Two Helices on a Mixed Surface: Redesigning a Small Binder Step by Step

The target is a SiaC family regulatory phosphoprotein domain-containing protein from Bacteroidota, and the chemical problem is a patch of its helices where greasy and charged groups sit side by side. A binder has to cover the greasy parts while placing suitable partners near charges of both signs. The starting binder is a 67-residue miniprotein that meets this patch with two helices, called helix 1 and helix 2 below.

Target sequence: MKELVLEKTVKTPFVNCDAKTGVIKINGRSIPENPEEFYNQIFSWLKDYYTQPQAETNIHVQLEYINSGSSKFILELFYIVQDFHKAGASSKINWYYEEDDEAVLELGKHYQSILTLPFKLIETY
Starting binder sequence: MIDLSKLSDEELQALFEYFLDRLFDLIEKAMAGEPLSEQEKADYVYYADMGRDVPEEKMKQEREAAQ

The target's Leu75, Tyr79, Ile80, Leu107 and Ile114 offer greasy or aromatic surface. Its Lys47, Lys72 and Lys86 are positive, while its Glu36, Glu76, Asp83 and Glu106 are negative. Structure prediction supplied every pose and every verdict on binding here; none of it was measured. Each step tests one or two replacements on the current template, the best design at that point.

1. Step 1 combined L23Y on helix 1 with A48L on helix 2. The result was a far poorer predicted binder, and the template stayed as it was. In the template, the binder's Leu23 and Ala48 both lay against the target's Ile114, and the backbone of Ala48 hydrogen-bonded to the target's Tyr79. The variant had no reliably predicted pose. Both new side chains are larger, so crowding is a plausible cause, but the pair cannot say which one mattered.

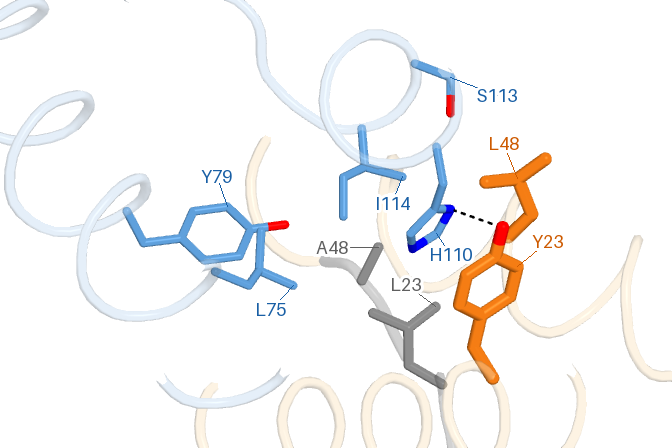
L23Y and A48L near the target's Leu75, Tyr79, His110, Ser113 and Ile114, with the old side chains gray, the new ones orange and the target's residues blue. In every panel, a dashed line is a polar contact in that particular model; the text counts only contacts that most of the models share.

2. Step 2 joined M31V on helix 1 to Y44N on helix 2. Computed binding went down sharply, and the template was kept. The binder's Met31 had covered the target's Ala103, Glu106, Leu107 and His110, while its Tyr44 hydrogen-bonded to His110 and touched Ile114. No dependable placement was predicted for the variant. Both replacements are smaller, so greasy coverage was probably lost, though the two effects cannot be separated.

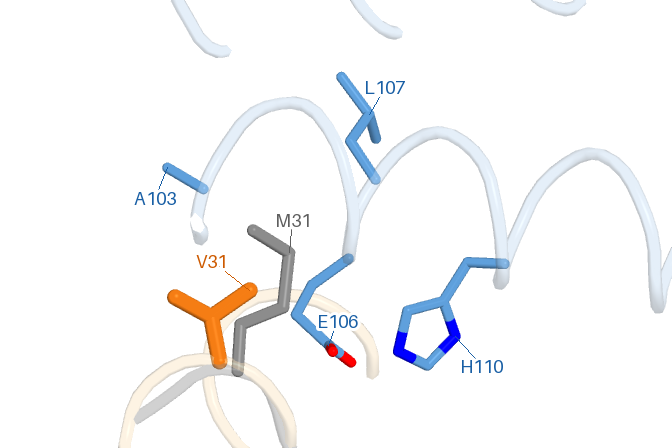
M31V, laid onto the earlier design's pose, beside the target's Ala103, Glu106, Leu107 and His110.

3. Step 3 made D21Q on helix 1 and E56Q on helix 2. This design was much less likely to bind, by the model, and was not carried forward. The binder's Asp21 had formed a salt bridge with the target's Lys72; Gln21 kept only a hydrogen bond. The binder's Glu56 had paired with Lys86 while sitting near the like-charged Asp83, and Gln56 merely rested against Asp83. Losing the negative charge opposite Lys72 may be part of the cause, but this pair does not isolate it.

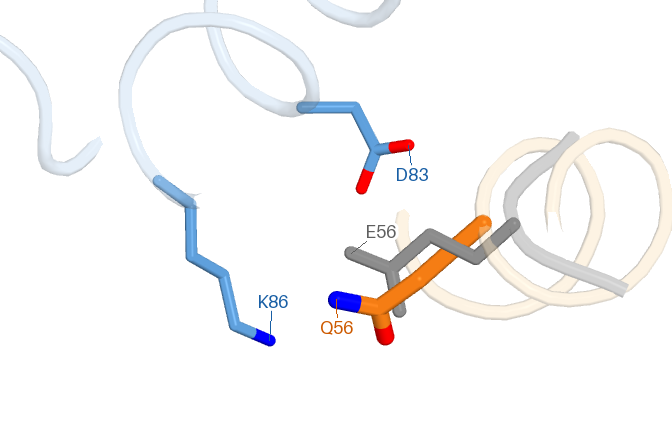
E56Q with the target's Asp83 and Lys86.

4. Step 4 introduced Q13K and A30S, both on helix 1. The design was predicted to bind better and became the new template. The binder's Gln13 had no steady partner on the target, whereas Lys13 formed a salt bridge with Glu36. Ala30 had been only marginally in contact with the target's His110, and Ser30 gained a hydrogen bond to it. Opposite charges meeting at Glu36 offer a likely reason, but the share owed to each replacement is unknown.

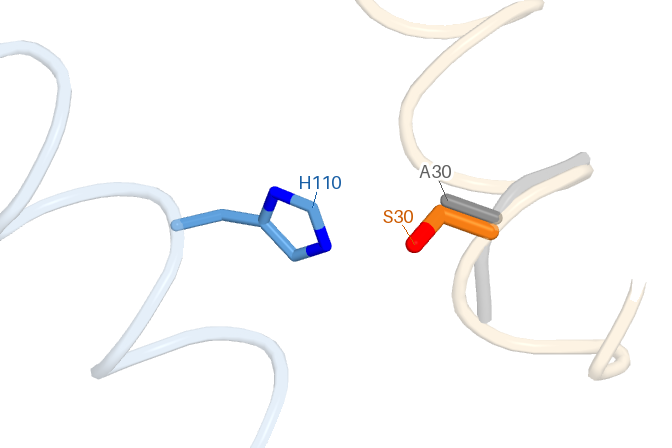
A30S next to the target's His110.

5. Step 5 changed one residue on helix 1, L20F. Predicted affinity was far lower, so the template did not change. The binder's Leu20 had rested on the target's Lys72. Phe20 touched more of the target, reaching Leu75, Glu76 and Tyr79 as well, but elsewhere the binder's Pro55 lost Tyr79 and its Glu56 lost contact with Asp83. The bulkier ring may have disturbed the neighboring fit; added contact did not bring better predicted binding.

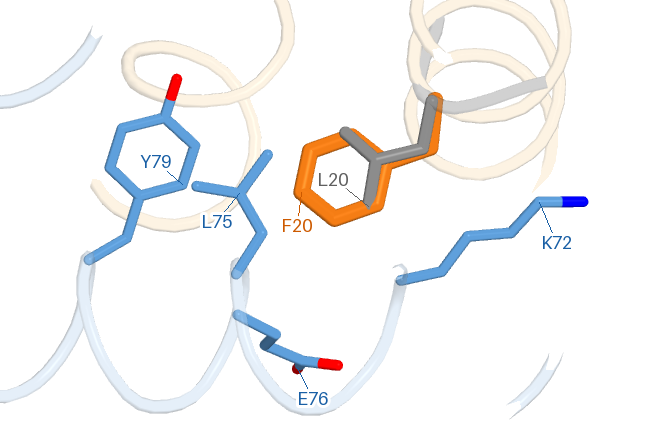
L20F among the target's Lys72, Leu75, Glu76 and Tyr79.

6. Step 6 tried F24N on helix 1. The variant was predicted to bind far worse, and the template was retained. The binder's Phe24 had covered the target's Ser71, Lys72 and Leu75. Asn24 instead hydrogen-bonded to Ser71 and to the backbone of Lys72. The binder's Phe16 and Leu20 picked up contacts with Tyr79, yet the salt bridge from Lys13 to Glu36 disappeared, as did contacts from Arg52 and Pro55 to Tyr79. The new hydrogen bonds apparently did not make up for a large aromatic side chain.

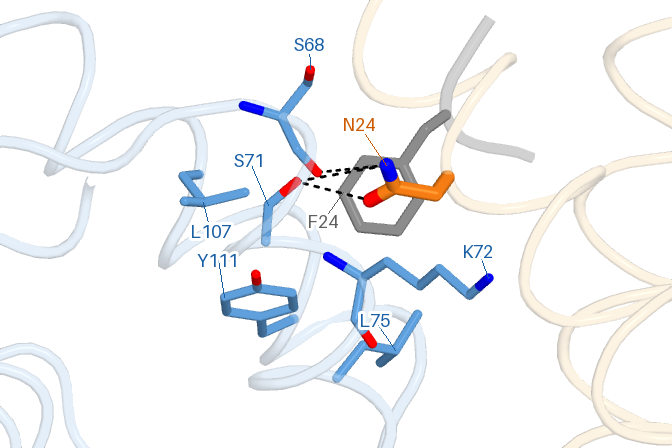
F24N with the target's Ser68, Ser71, Lys72, Leu75, Leu107 and Tyr111.

7. Step 7 paired R22Q on helix 1 with M50R on helix 2. By the model, this design was more likely to bind, and it became the template. Neither position had a steady contact with the target before or after the change. The contacts therefore do not explain the gain, and the two replacements were not tested apart.

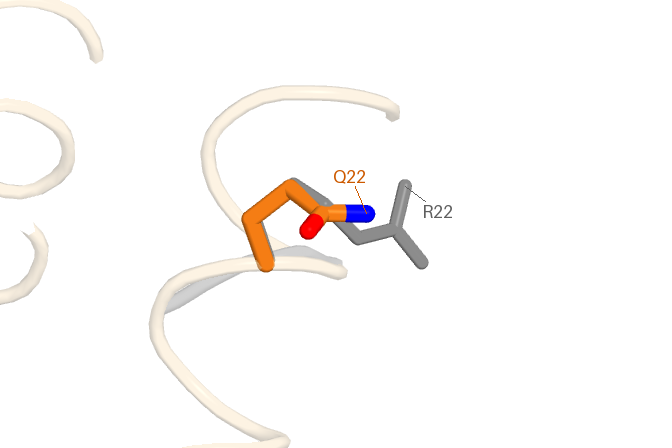
R22Q, with no target residue close enough to be drawn.

8. Step 8 put L23F on helix 1 together with A48E on helix 2. It proved a far poorer predicted binder, leaving the template in place. The binder's Leu23 and Ala48 still met the target's Ile114, with the backbone of Ala48 bonded to Tyr79. With both replaced, the predicted pose could not be trusted. As in step 1, both side chains had grown, which again fits a tight space without showing which change did the harm.

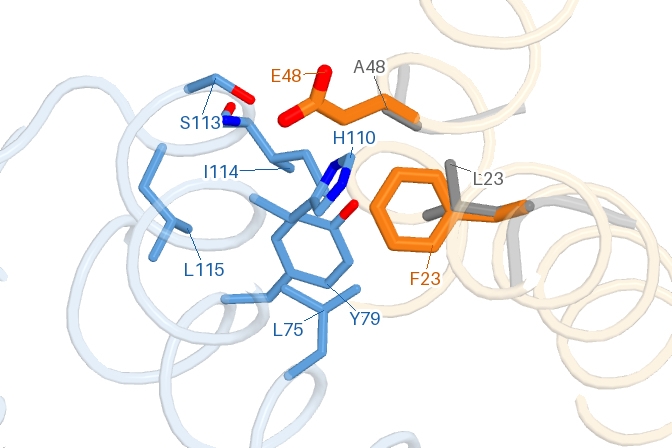
L23F and A48E, laid onto the earlier design's pose, near the target's Leu75, Tyr79, His110, Ser113, Ile114 and Leu115.

9. Step 9 tested A48M alone, on helix 2. Computed binding fell by a large margin, and the template stood. The binder's Ala48 had touched the target's Ile114 while its backbone hydrogen-bonded to Tyr79; the prediction for Met48 settled on no convincing pose. Methionine is much larger than alanine, so lack of room is a reasonable inference, this time without a second edit to cloud it.

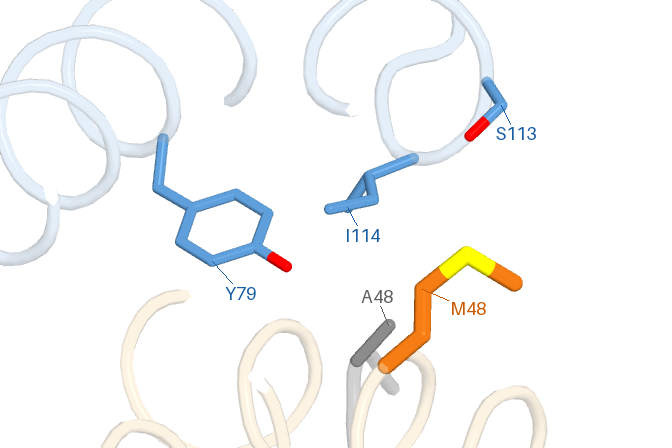
A48M by the target's Tyr79, Ser113 and Ile114.

10. Step 10 replaced the lysine gained earlier on helix 1, K13L. The outcome was a much lower predicted affinity, and Lys13 stayed in the template. The binder's Lys13 had formed a salt bridge with the target's Glu36, but Leu13 found no steady partner, and the binder's Met31 lost its contact with His110. A greasy side chain cannot pair with a negative charge, which probably accounts for much of the drop.

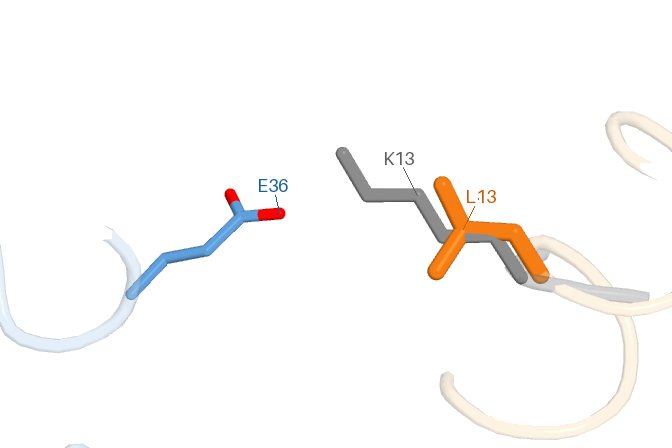
K13L opposite the target's Glu36.

11. Step 11 combined M31E on helix 1 with E62L on helix 2. The model rated it far less likely to bind, and it was set aside. The binder's Met31 had lain against the target's Ala103, Glu106, Leu107 and His110, and its Glu62 had formed a salt bridge with Lys47. The variant's pose was too uncertain to read. M31E swaps grease for charge and E62L does the reverse, so either could have hurt.

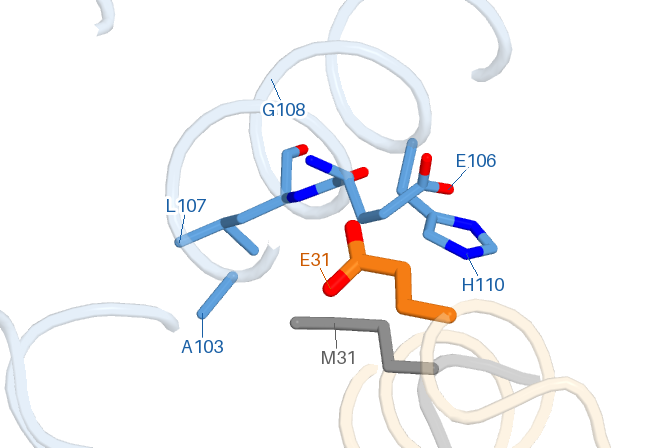
M31E, laid onto the earlier design's pose, with the target's Ala103, Glu106, Leu107, Gly108 and His110.

12. Step 12 made the single replacement E56A on helix 2. Predicted affinity was essentially unchanged, and the template was kept. The binder's Glu56 had bridged to the target's Lys86 while lying close to the like-charged Asp83. Ala56 made little contact with Asp83, and the binder's Arg63 also lost its salt bridge there. Perhaps losing an attraction was offset by losing a repulsion.

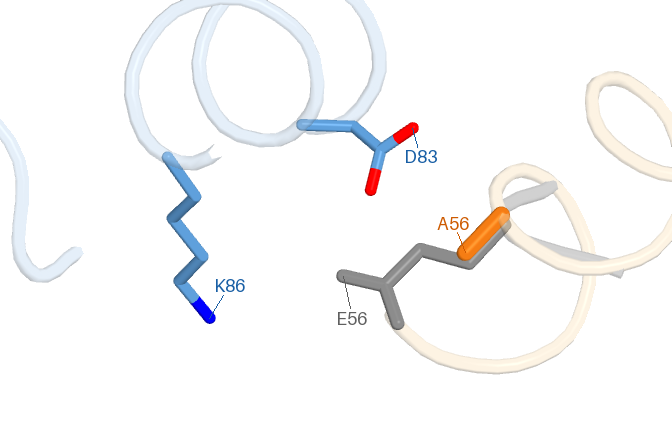
E56A with the target's Asp83 and Lys86.

13. Step 13 tried R63K, also on helix 2. This was a poorer predicted binder, so Arg63 remained. The binder's Arg63 had formed a salt bridge with the target's Asp83; Lys63 held no steady contact, and the bridge from the binder's Glu56 to Lys86 went too. Yet step 12 lost the same bridges at no predicted cost, so these contacts alone do not explain the result.

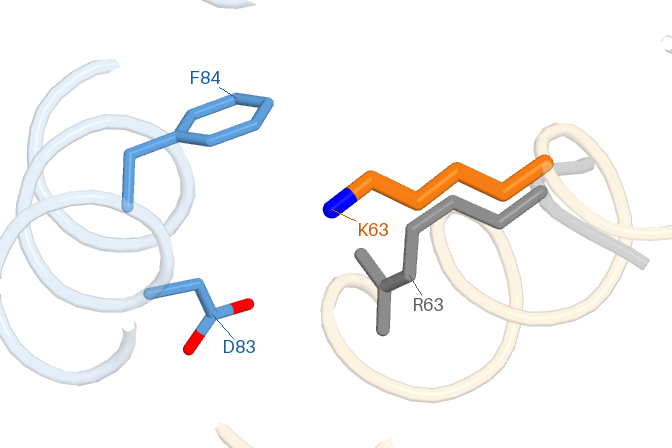
R63K near the target's Asp83 and Phe84.

14. Step 14 brought L20F on helix 1 together with Y44I on helix 2. The pair was predicted to bind far worse, and the template held. The binder's Leu20 had rested on the target's Lys72, while its Tyr44 hydrogen-bonded to His110 and Ser113 and touched Ile114. No firm pose emerged for the variant. Isoleucine's side chain cannot form hydrogen bonds, but L20F had already done badly alone, so Y44I cannot be judged separately.

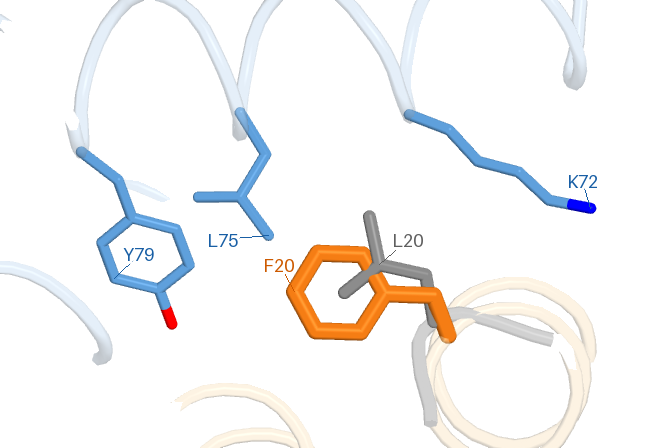
L20F near the target's Lys72, Leu75 and Tyr79.

15. Step 15 made P55L on helix 2. Computed binding went up, and the design became the template. The binder's Pro55 had touched the target's Tyr79; Leu55 covered both Tyr79 and Ile80. The binder's Leu20 also gained contact with Leu75, although its Glu17 now lay near the like-charged Glu36. Wider greasy coverage is the likeliest benefit.

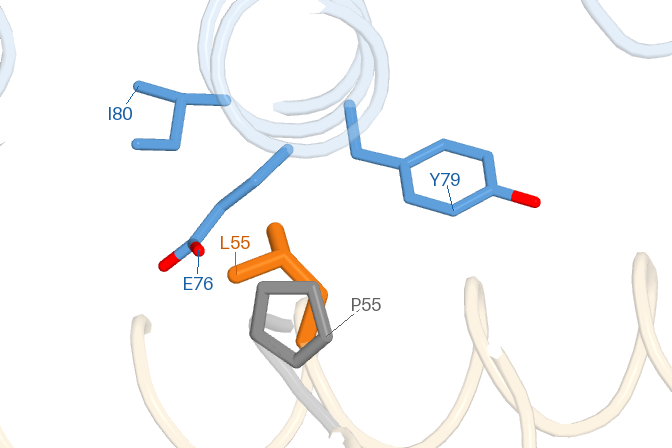
P55L against the target's Glu76, Tyr79 and Ile80.

16. Step 16 tested I27E on helix 1. The variant was less likely to bind, by the model, and was not adopted. The binder's Ile27 had lain on the target's His110, and Glu27 still did. Around it, however, the binder's Leu23 lost Ile114, Met31 lost Leu107, and Tyr44 lost its hydrogen bond to His110. A charge among greasy neighbors may have loosened the surrounding fit.

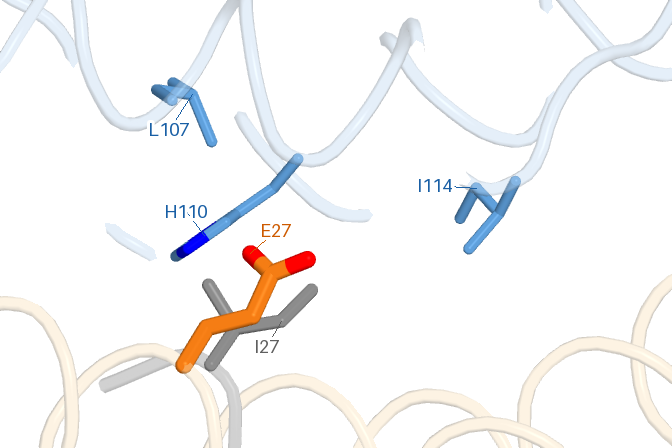
I27E near the target's Leu107, His110 and Ile114.

17. Step 17 joined Y44T and L55A, both on helix 2. Predicted affinity dropped steeply, and the template survived. The binder's Tyr44 had bonded to the target's His110 and Ser113 and touched Ile114, but Thr44 had no steady contact. Leu55 had covered Tyr79 and Ile80; in a shifted pose, Ala55 lay against Ser113 and Ile114 instead. Both replacements gave up bulk, a likely weakness whose source the pair leaves open.

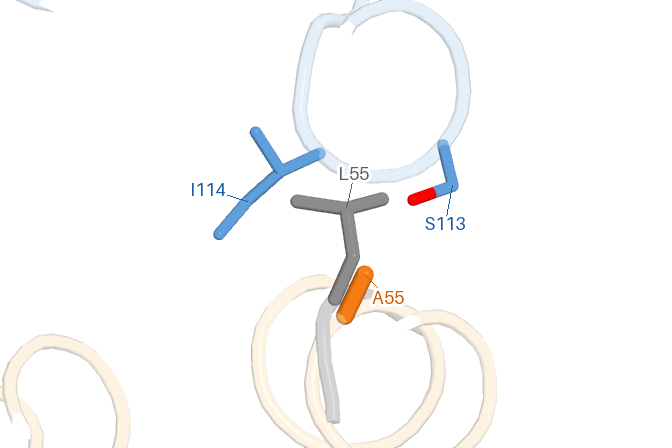
L55A near the target's Ser113 and Ile114, with the old binder laid onto the new pose.

18. Step 18 placed a large aromatic on helix 1, D21W. It was a far poorer predicted binder, and Asp21 was retained. The binder's Asp21 had formed a salt bridge with the target's Lys72, and the variant had no pose worth relying on. Tryptophan carries no negative charge to pair with that lysine, which probably contributed.

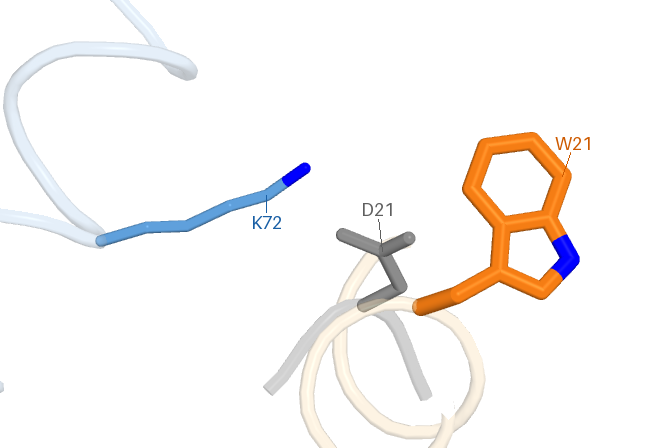
D21W, laid onto the earlier design's pose, beside the target's Lys72.

19. Step 19 made F16L on helix 1. The change was predicted to bind worse, and the template was left alone. The binder's Phe16 had covered the target's Glu76 and Tyr79, whereas Leu16 lay against Thr51 in a different pose. Leucine is smaller and has no ring, so it may not have anchored the original arrangement.

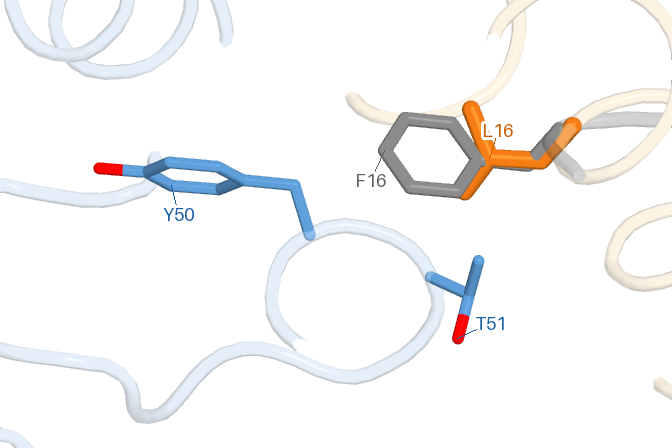
F16L near the target's Tyr50 and Thr51, with the old binder laid onto the new pose.

The best design was therefore the template from step 15, carrying Q13K, R22Q, A30S, M50R and P55L. It was a far better predicted binder than the starting design.

Final binder sequence: MIDLSKLSDEELKALFEYFLDQLFDLIEKSMAGEPLSEQEKADYVYYADRGRDVLEEKMKQEREAAQ

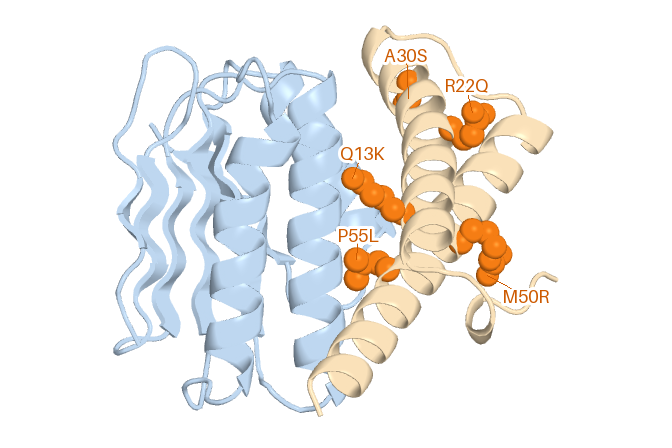
The whole final complex, with the target pale blue, the binder pale orange and the side chains that differ from the start shown as orange spheres.

What this target wants from a binder, as far as the predictions show, is greasy cover with well-placed charges around it. On helix 1, they favor phenylalanine at 16 and 24, leucine rather than phenylalanine at 20, and a greasy residue rather than glutamate at 27. On helix 2, they favor alanine at 48, where every larger side chain tried did far worse, and leucine at 55, which covers the target's Tyr79 and Ile80.

Among the charges, Lys13 facing the target's Glu36 and Asp21 facing its Lys72 have the clearest support, since replacing either one alone was predicted to be very costly. Arginine is preferred to lysine at 63, for reasons the contacts leave unclear. Position 56 looks tolerant, as alanine did about as well as glutamate.

Some advice is less certain. Leu23, Met31, Tyr44 and Glu62 are best kept, but they were changed only alongside other residues. Ser30 arrived with Lys13, and its hydrogen bond is absent from the final predicted interface. Gln22 and Arg50 came together with a predicted gain that no contact explains. The predictions advise against adding bulk at 48, removing the charges at 13 or 21, and trading the aromatic ring at 24 for a few hydrogen bonds.